# Mutating a minibinder against a Mycolicibacterium RyR domain protein

Our target was a RyR domain protein from Mycolicibacterium. The site consisted mostly of strands and loops, with charged residues among exposed hydrophobic ones.

The target sequence: MINGGWQSFQRTGTVLAVQRDRPWTWVTHSGLTLRGEAGDWEVRESEDDEPWSVREDIFRSSYEHLEGRRWRRRGVVLARPARDGEVIETLEGAATAHAGDWVVRGDAGECWPVRAPEFAKRYRPVDGAPPGDTGAP

The starting minibinder, 81 residues long: MRRIDVTVRLRDRSGRRYPARVILYVRDGRLAAVEIEADFPYGDRGYERIRVRLDPDQLGTDDRLVRRILREAVRKAARLS

Every structure and binding outcome here was computed, and none was measured. Each step mutated the binder and was compared with the template, meaning the best design so far.

## Asp63Ala

In terms of binding, Asp63Ala was predicted to be a large step backward. Asp63, in a binder loop, had rested against target Leu32, and with alanine no reliable complex emerged. That contact hardly explained the loss, though aspartate may also have shaped the loop before the helix.

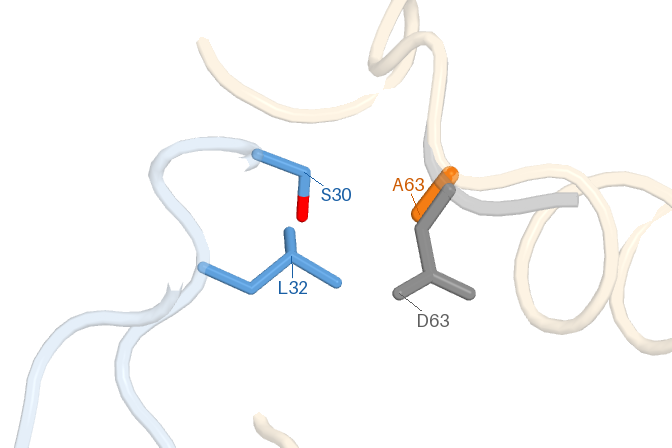
Asp63Ala laid onto the earlier pose near target Ser30 and Leu32, with the old side chain gray, the new one orange and target residues blue. The close-ups each come from a single predicted structure, whose polar contacts are dashed; the text goes by what most predictions agree on, which may be fewer bonds.

## Asp12Ala

We next looked at Asp12Ala, and the predicted call was enhanced binding. In the binder's first strand, aspartate had pressed against target Leu91. Alanine only grazed Leu91 and Glu110, while binder Ser14 gained contact with target Gly109. Removing a negative charge beside a leucine and a glutamate probably helped. This became the template.

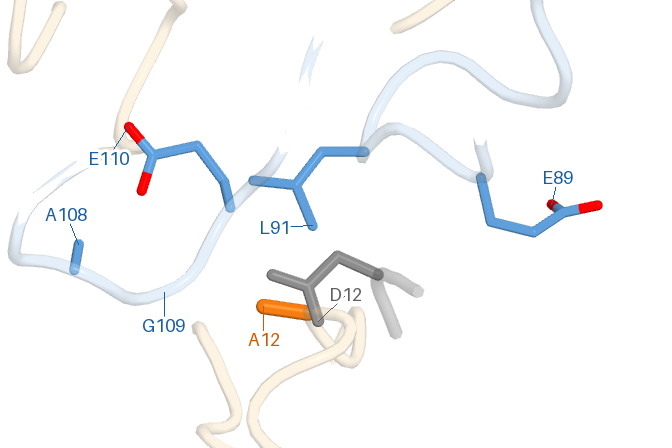
Asp12Ala with target Glu89, Leu91, Ala108, Gly109 and Glu110.

## Pro41Asn and Leu65His

With Pro41Asn and Leu65His, the binder was expected to bind far worse. Pro41, in the third strand, had lain against target Leu91 and Glu110, and helical Leu65 against Glu92. No dependable pose remained. Both replacements were more polar, and either could have been responsible.

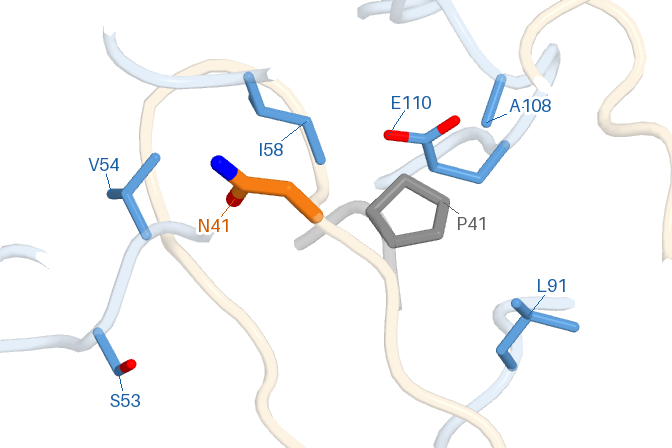
Pro41Asn with target residues including Ile58, Leu91 and Glu110.

## Arg45Ser

The model said Arg45Ser greatly weakened the interface. Arg45, in the fourth strand, had packed against target Trp52 and made backbone hydrogen bonds to Trp52 and Tyr63. The variant found no convincing pose, perhaps because serine was too short to cover the tryptophan ring.

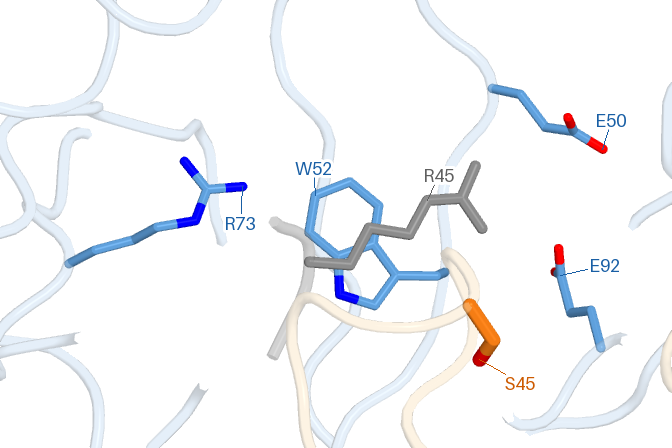
Arg45Ser laid onto the earlier pose near target Glu50, Trp52, Arg73 and Glu92.

## Arg16Ile

For predicted binding, Arg16Ile was neither a gain nor a loss. In the second strand, arginine had brushed target Ala108, and isoleucine settled against it. This small hydrophobic contact apparently added little, and the template stayed.

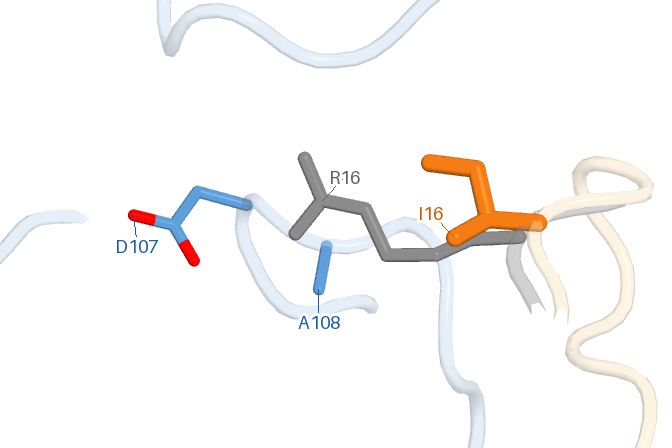
Arg16Ile beside target Asp107 and Ala108.

## Pro41Tyr and Val52Ala

For Pro41Tyr with Val52Ala, the prediction was stronger binding. Tyrosine traded proline's contacts with target Leu91 and Glu110 for Ile58, a plausible partner for an aromatic ring. In the fourth strand, alanine loosened valine's contact with target Leu34. Binder Ser14 also gained a hydrogen bond to target Glu110. We could not divide the credit, and both mutations entered the template.

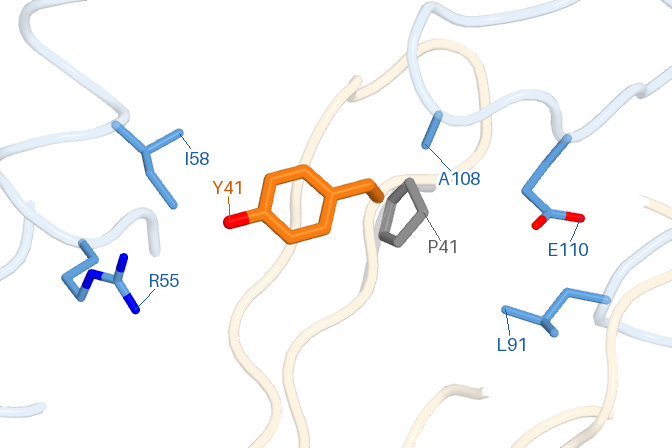
Pro41Tyr with target Arg55, Ile58, Leu91, Ala108 and Glu110.

## Leu10Phe and Leu54Asn

Given Leu10Phe and Leu54Asn, the binder was predicted to bind much more poorly. Leu10, in the first strand, had met target Leu91, and Leu54, in the fourth, had met Leu32. No credible complex formed. Added bulk or added polarity could have spoiled these leucine pairings.

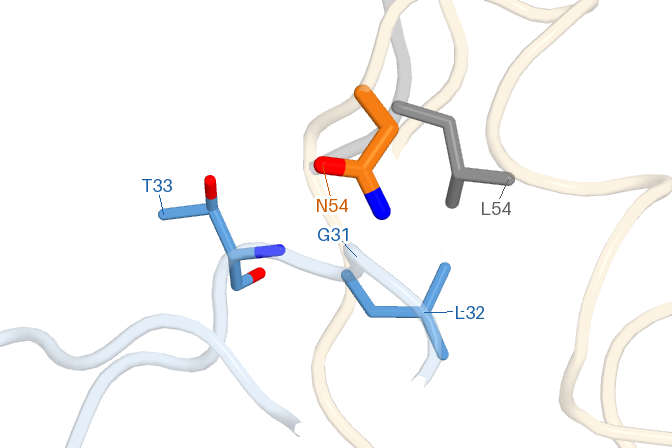
Leu54Asn laid onto the earlier pose near target Gly31, Leu32 and Thr33.

## Leu54Gln and Arg64Glu

According to the model, Leu54Gln with Arg64Glu severely weakened the interface, leaving no trustworthy pose. Again a polar residue replaced the leucine facing target Leu32. Helical Arg64 had hydrogen-bonded to the backbone of target Glu92 and Ala94. Glutamate could not donate such bonds and might have repelled Glu92, so both mutations were suspects.

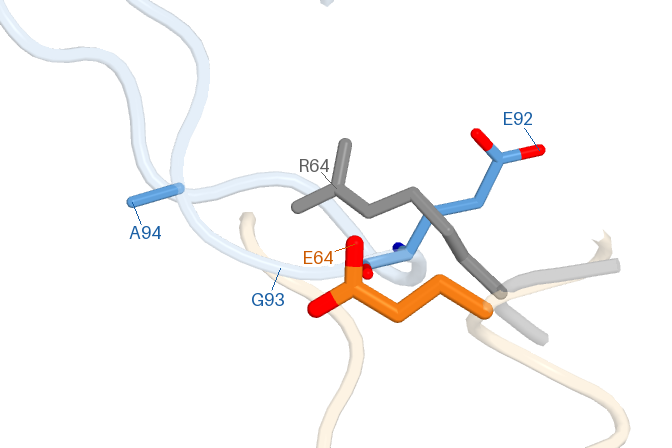
Arg64Glu laid onto the earlier pose near target Glu92, Gly93 and Ala94.

## Leu10Tyr and Tyr41Trp

Leu10Tyr with Tyr41Trp was a major setback for predicted binding. The original residues had packed against target Leu91 and Ile58, respectively, and the variant could not be placed with confidence. Both side chains grew, suggesting crowding, although neither was tested alone.

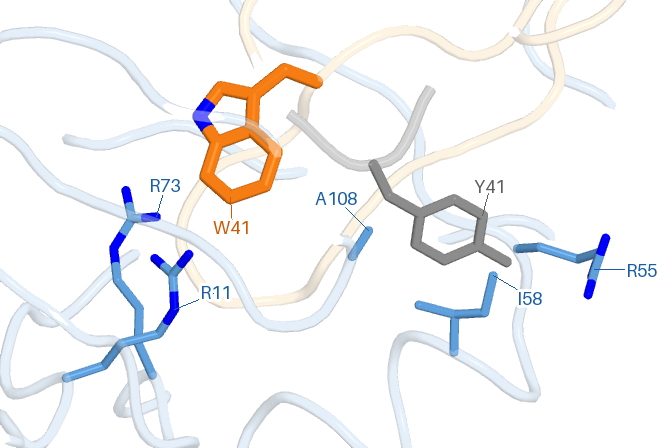
Tyr41Trp laid onto the earlier pose near target residues including Arg55, Ile58 and Arg73.

## Arg49Glu and Arg53Lys

We then came to Arg49Glu with Arg53Lys, where the predicted call was sharply reduced binding. In the fourth strand, Arg49 had formed a salt bridge with target Asp40 and paired backbones with Ser53, while Arg53 had paired with Thr33. No reliable pose survived. Reversing the charge facing Asp40 seemed the likelier cause, since lysine was a conservative change.

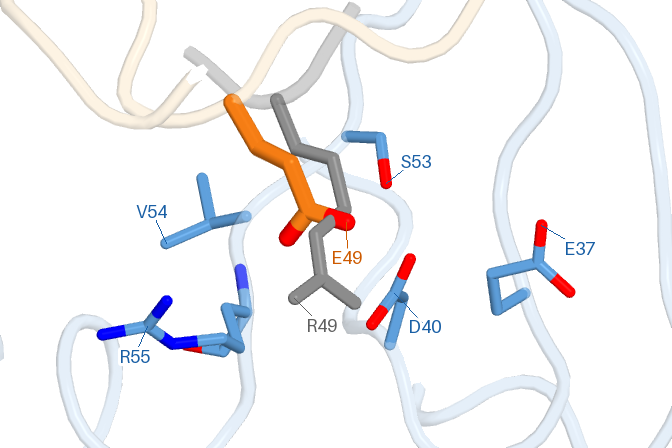
Arg49Glu with target Glu37, Asp40, Ser53, Val54 and Arg55.

## Asp44Glu

With Asp44Glu, the binder was expected to bind about equally well. The longer acid in this loop kept the salt bridge to target Arg122 and the hydrogen bonds to Trp112 and Tyr123. It added packing against Trp112 but lost a backbone bond to Arg11. Either acid seemed to fit, and the template was unchanged.

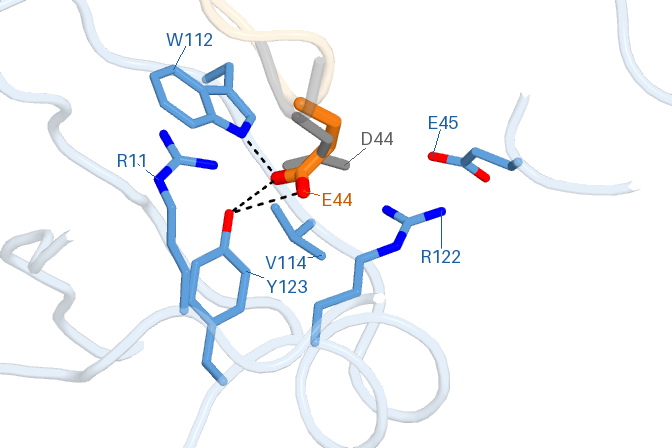
Asp44Glu with target residues including Arg11, Trp112, Arg122 and Tyr123.

## Arg51Glu and Leu65Met

In the model, Arg51Glu with Leu65Met left the interface much weaker. The pose shifted, and fourth-strand position 51 lost its salt bridge with target Glu37 and its backbone pairing with Arg35. Methionine made no lasting contact where leucine had touched target Leu91. Removing the like charge beside Arg35 evidently did not compensate.

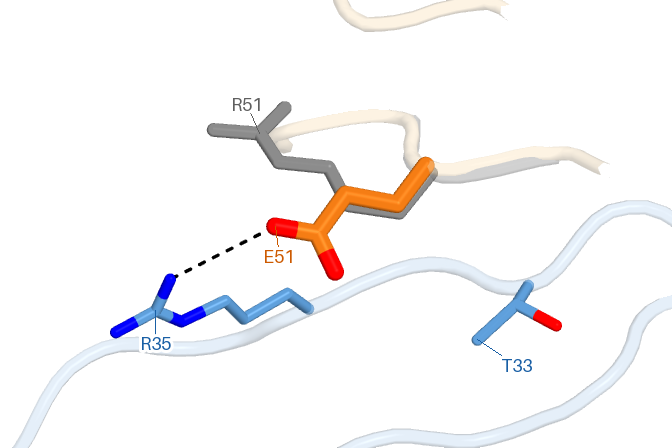
Arg51Glu near target Thr33 and Arg35, with the old binder laid onto the new pose.

## Tyr42Arg and Asp44Glu

In binding terms, Tyr42Arg with Asp44Glu was a predicted improvement. In the third strand, tyrosine had touched target Thr90, Leu91, Glu92, Glu110 and Trp112. Arginine exchanged that broad contact for a salt bridge with Glu92. Glu44 behaved as before, and binder Tyr41 left target Ile58 and hydrogen-bonded to Arg73. Because Asp44Glu alone had been neutral, the arginine probably drove the gain. Both were carried forward.

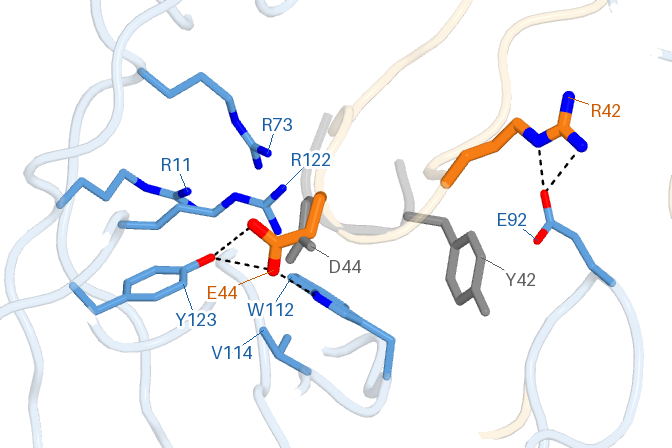
Tyr42Arg and Asp44Glu with target residues including Glu92, Trp112, Arg122 and Tyr123.

## Arg13Gly

We turned to Arg13Gly, and the prediction was essentially unchanged binding. This loop arginine had leaned on target Glu89, whereas glycine made a backbone hydrogen bond to Glu110. The exchange may have balanced out, and the template kept its arginine.

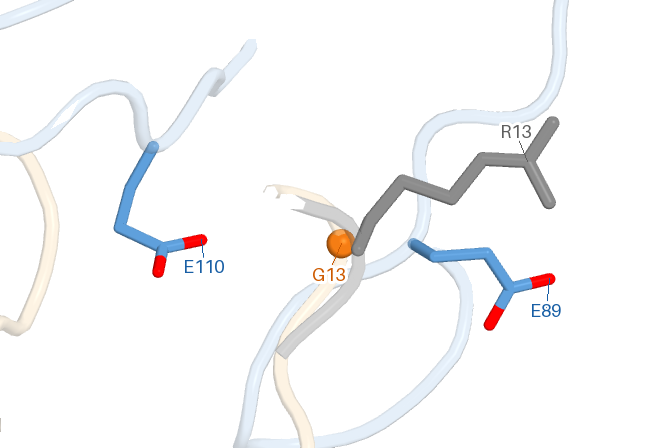
Arg13Gly with target Glu89 and Glu110.

## Asp63Ile and Arg64Asp

Once Asp63Ile and Arg64Asp were made, the binder was expected to bind far worse. Isoleucine still touched target Leu32, but Asp64 lost arginine's hold on Glu92, and the pose moved. Charge repulsion was plausible, but losing Asp63 had been costly by itself, so the cause remained open.

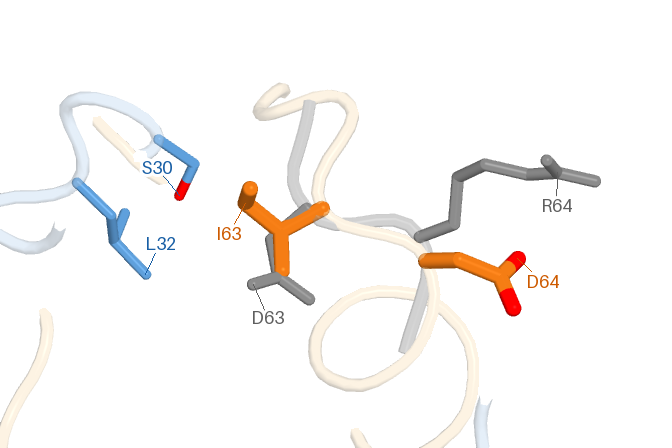
Asp63Ile and Arg64Asp near target Ser30 and Leu32, with the old binder laid onto the new pose.

## Arg53Leu and Leu65Ile

The model said Arg53Leu with Leu65Ile left the interface about as strong. Position 53 only skimmed target Thr33 with either side chain, and isoleucine preserved leucine's packing against target Leu91 and Glu92, as their similar chemistry would suggest. Neither mutation was kept.

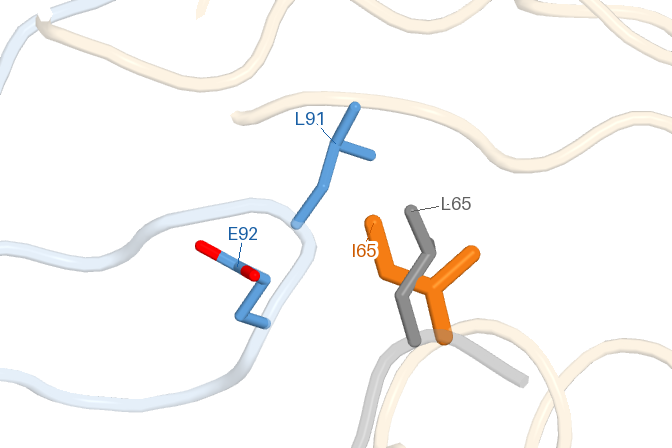
Leu65Ile with target Leu91 and Glu92.

## What the target wanted

The best design came from step 13 and carried Asp12Ala, Pro41Tyr, Tyr42Arg, Asp44Glu and Val52Ala. Its interface was modelled with confidence, and its predicted binding was far better than at the start.

Its sequence: MRRIDVTVRLRARSGRRYPARVILYVRDGRLAAVEIEADFYRGERGYERIRARLDPDQLGTDDRLVRRILREAVRKAARLS

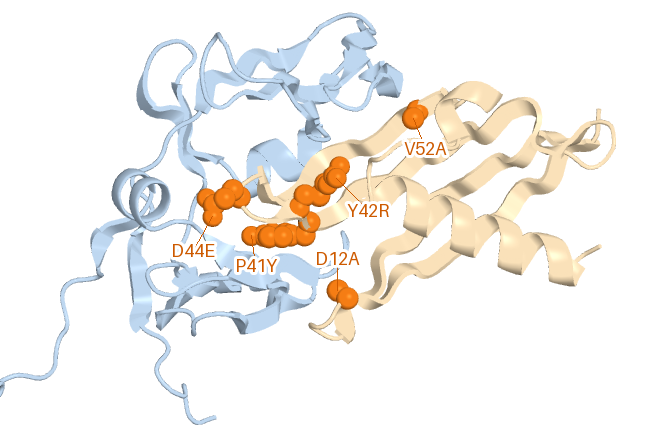
The final complex, with the target pale blue, the binder pale orange and side chains that differ from the start as orange spheres.

The predictions favored arginines at binder positions 42 and 64 facing target Glu92, at 49 facing Asp40, at 51 facing Glu37, and at 45 over Trp52. They accepted either acid at 44, against target Arg122, Trp112 and Tyr123, and favored keeping Asp63.

Around target Leu91, they favored alanine at binder position 12, leucine at 10, and leucine or isoleucine at 65. Binder Leu54 suited target Leu32, and Tyr41 did well together with Ala52. Positions 13, 16 and 53 tolerated the changes tried.

The predictions argued against shrinking binder Arg45 or Asp63. They also disfavored acids at 49, 51 or 64, polar residues at 54 and aromatic rings at 10, though those warnings rested on paired mutations.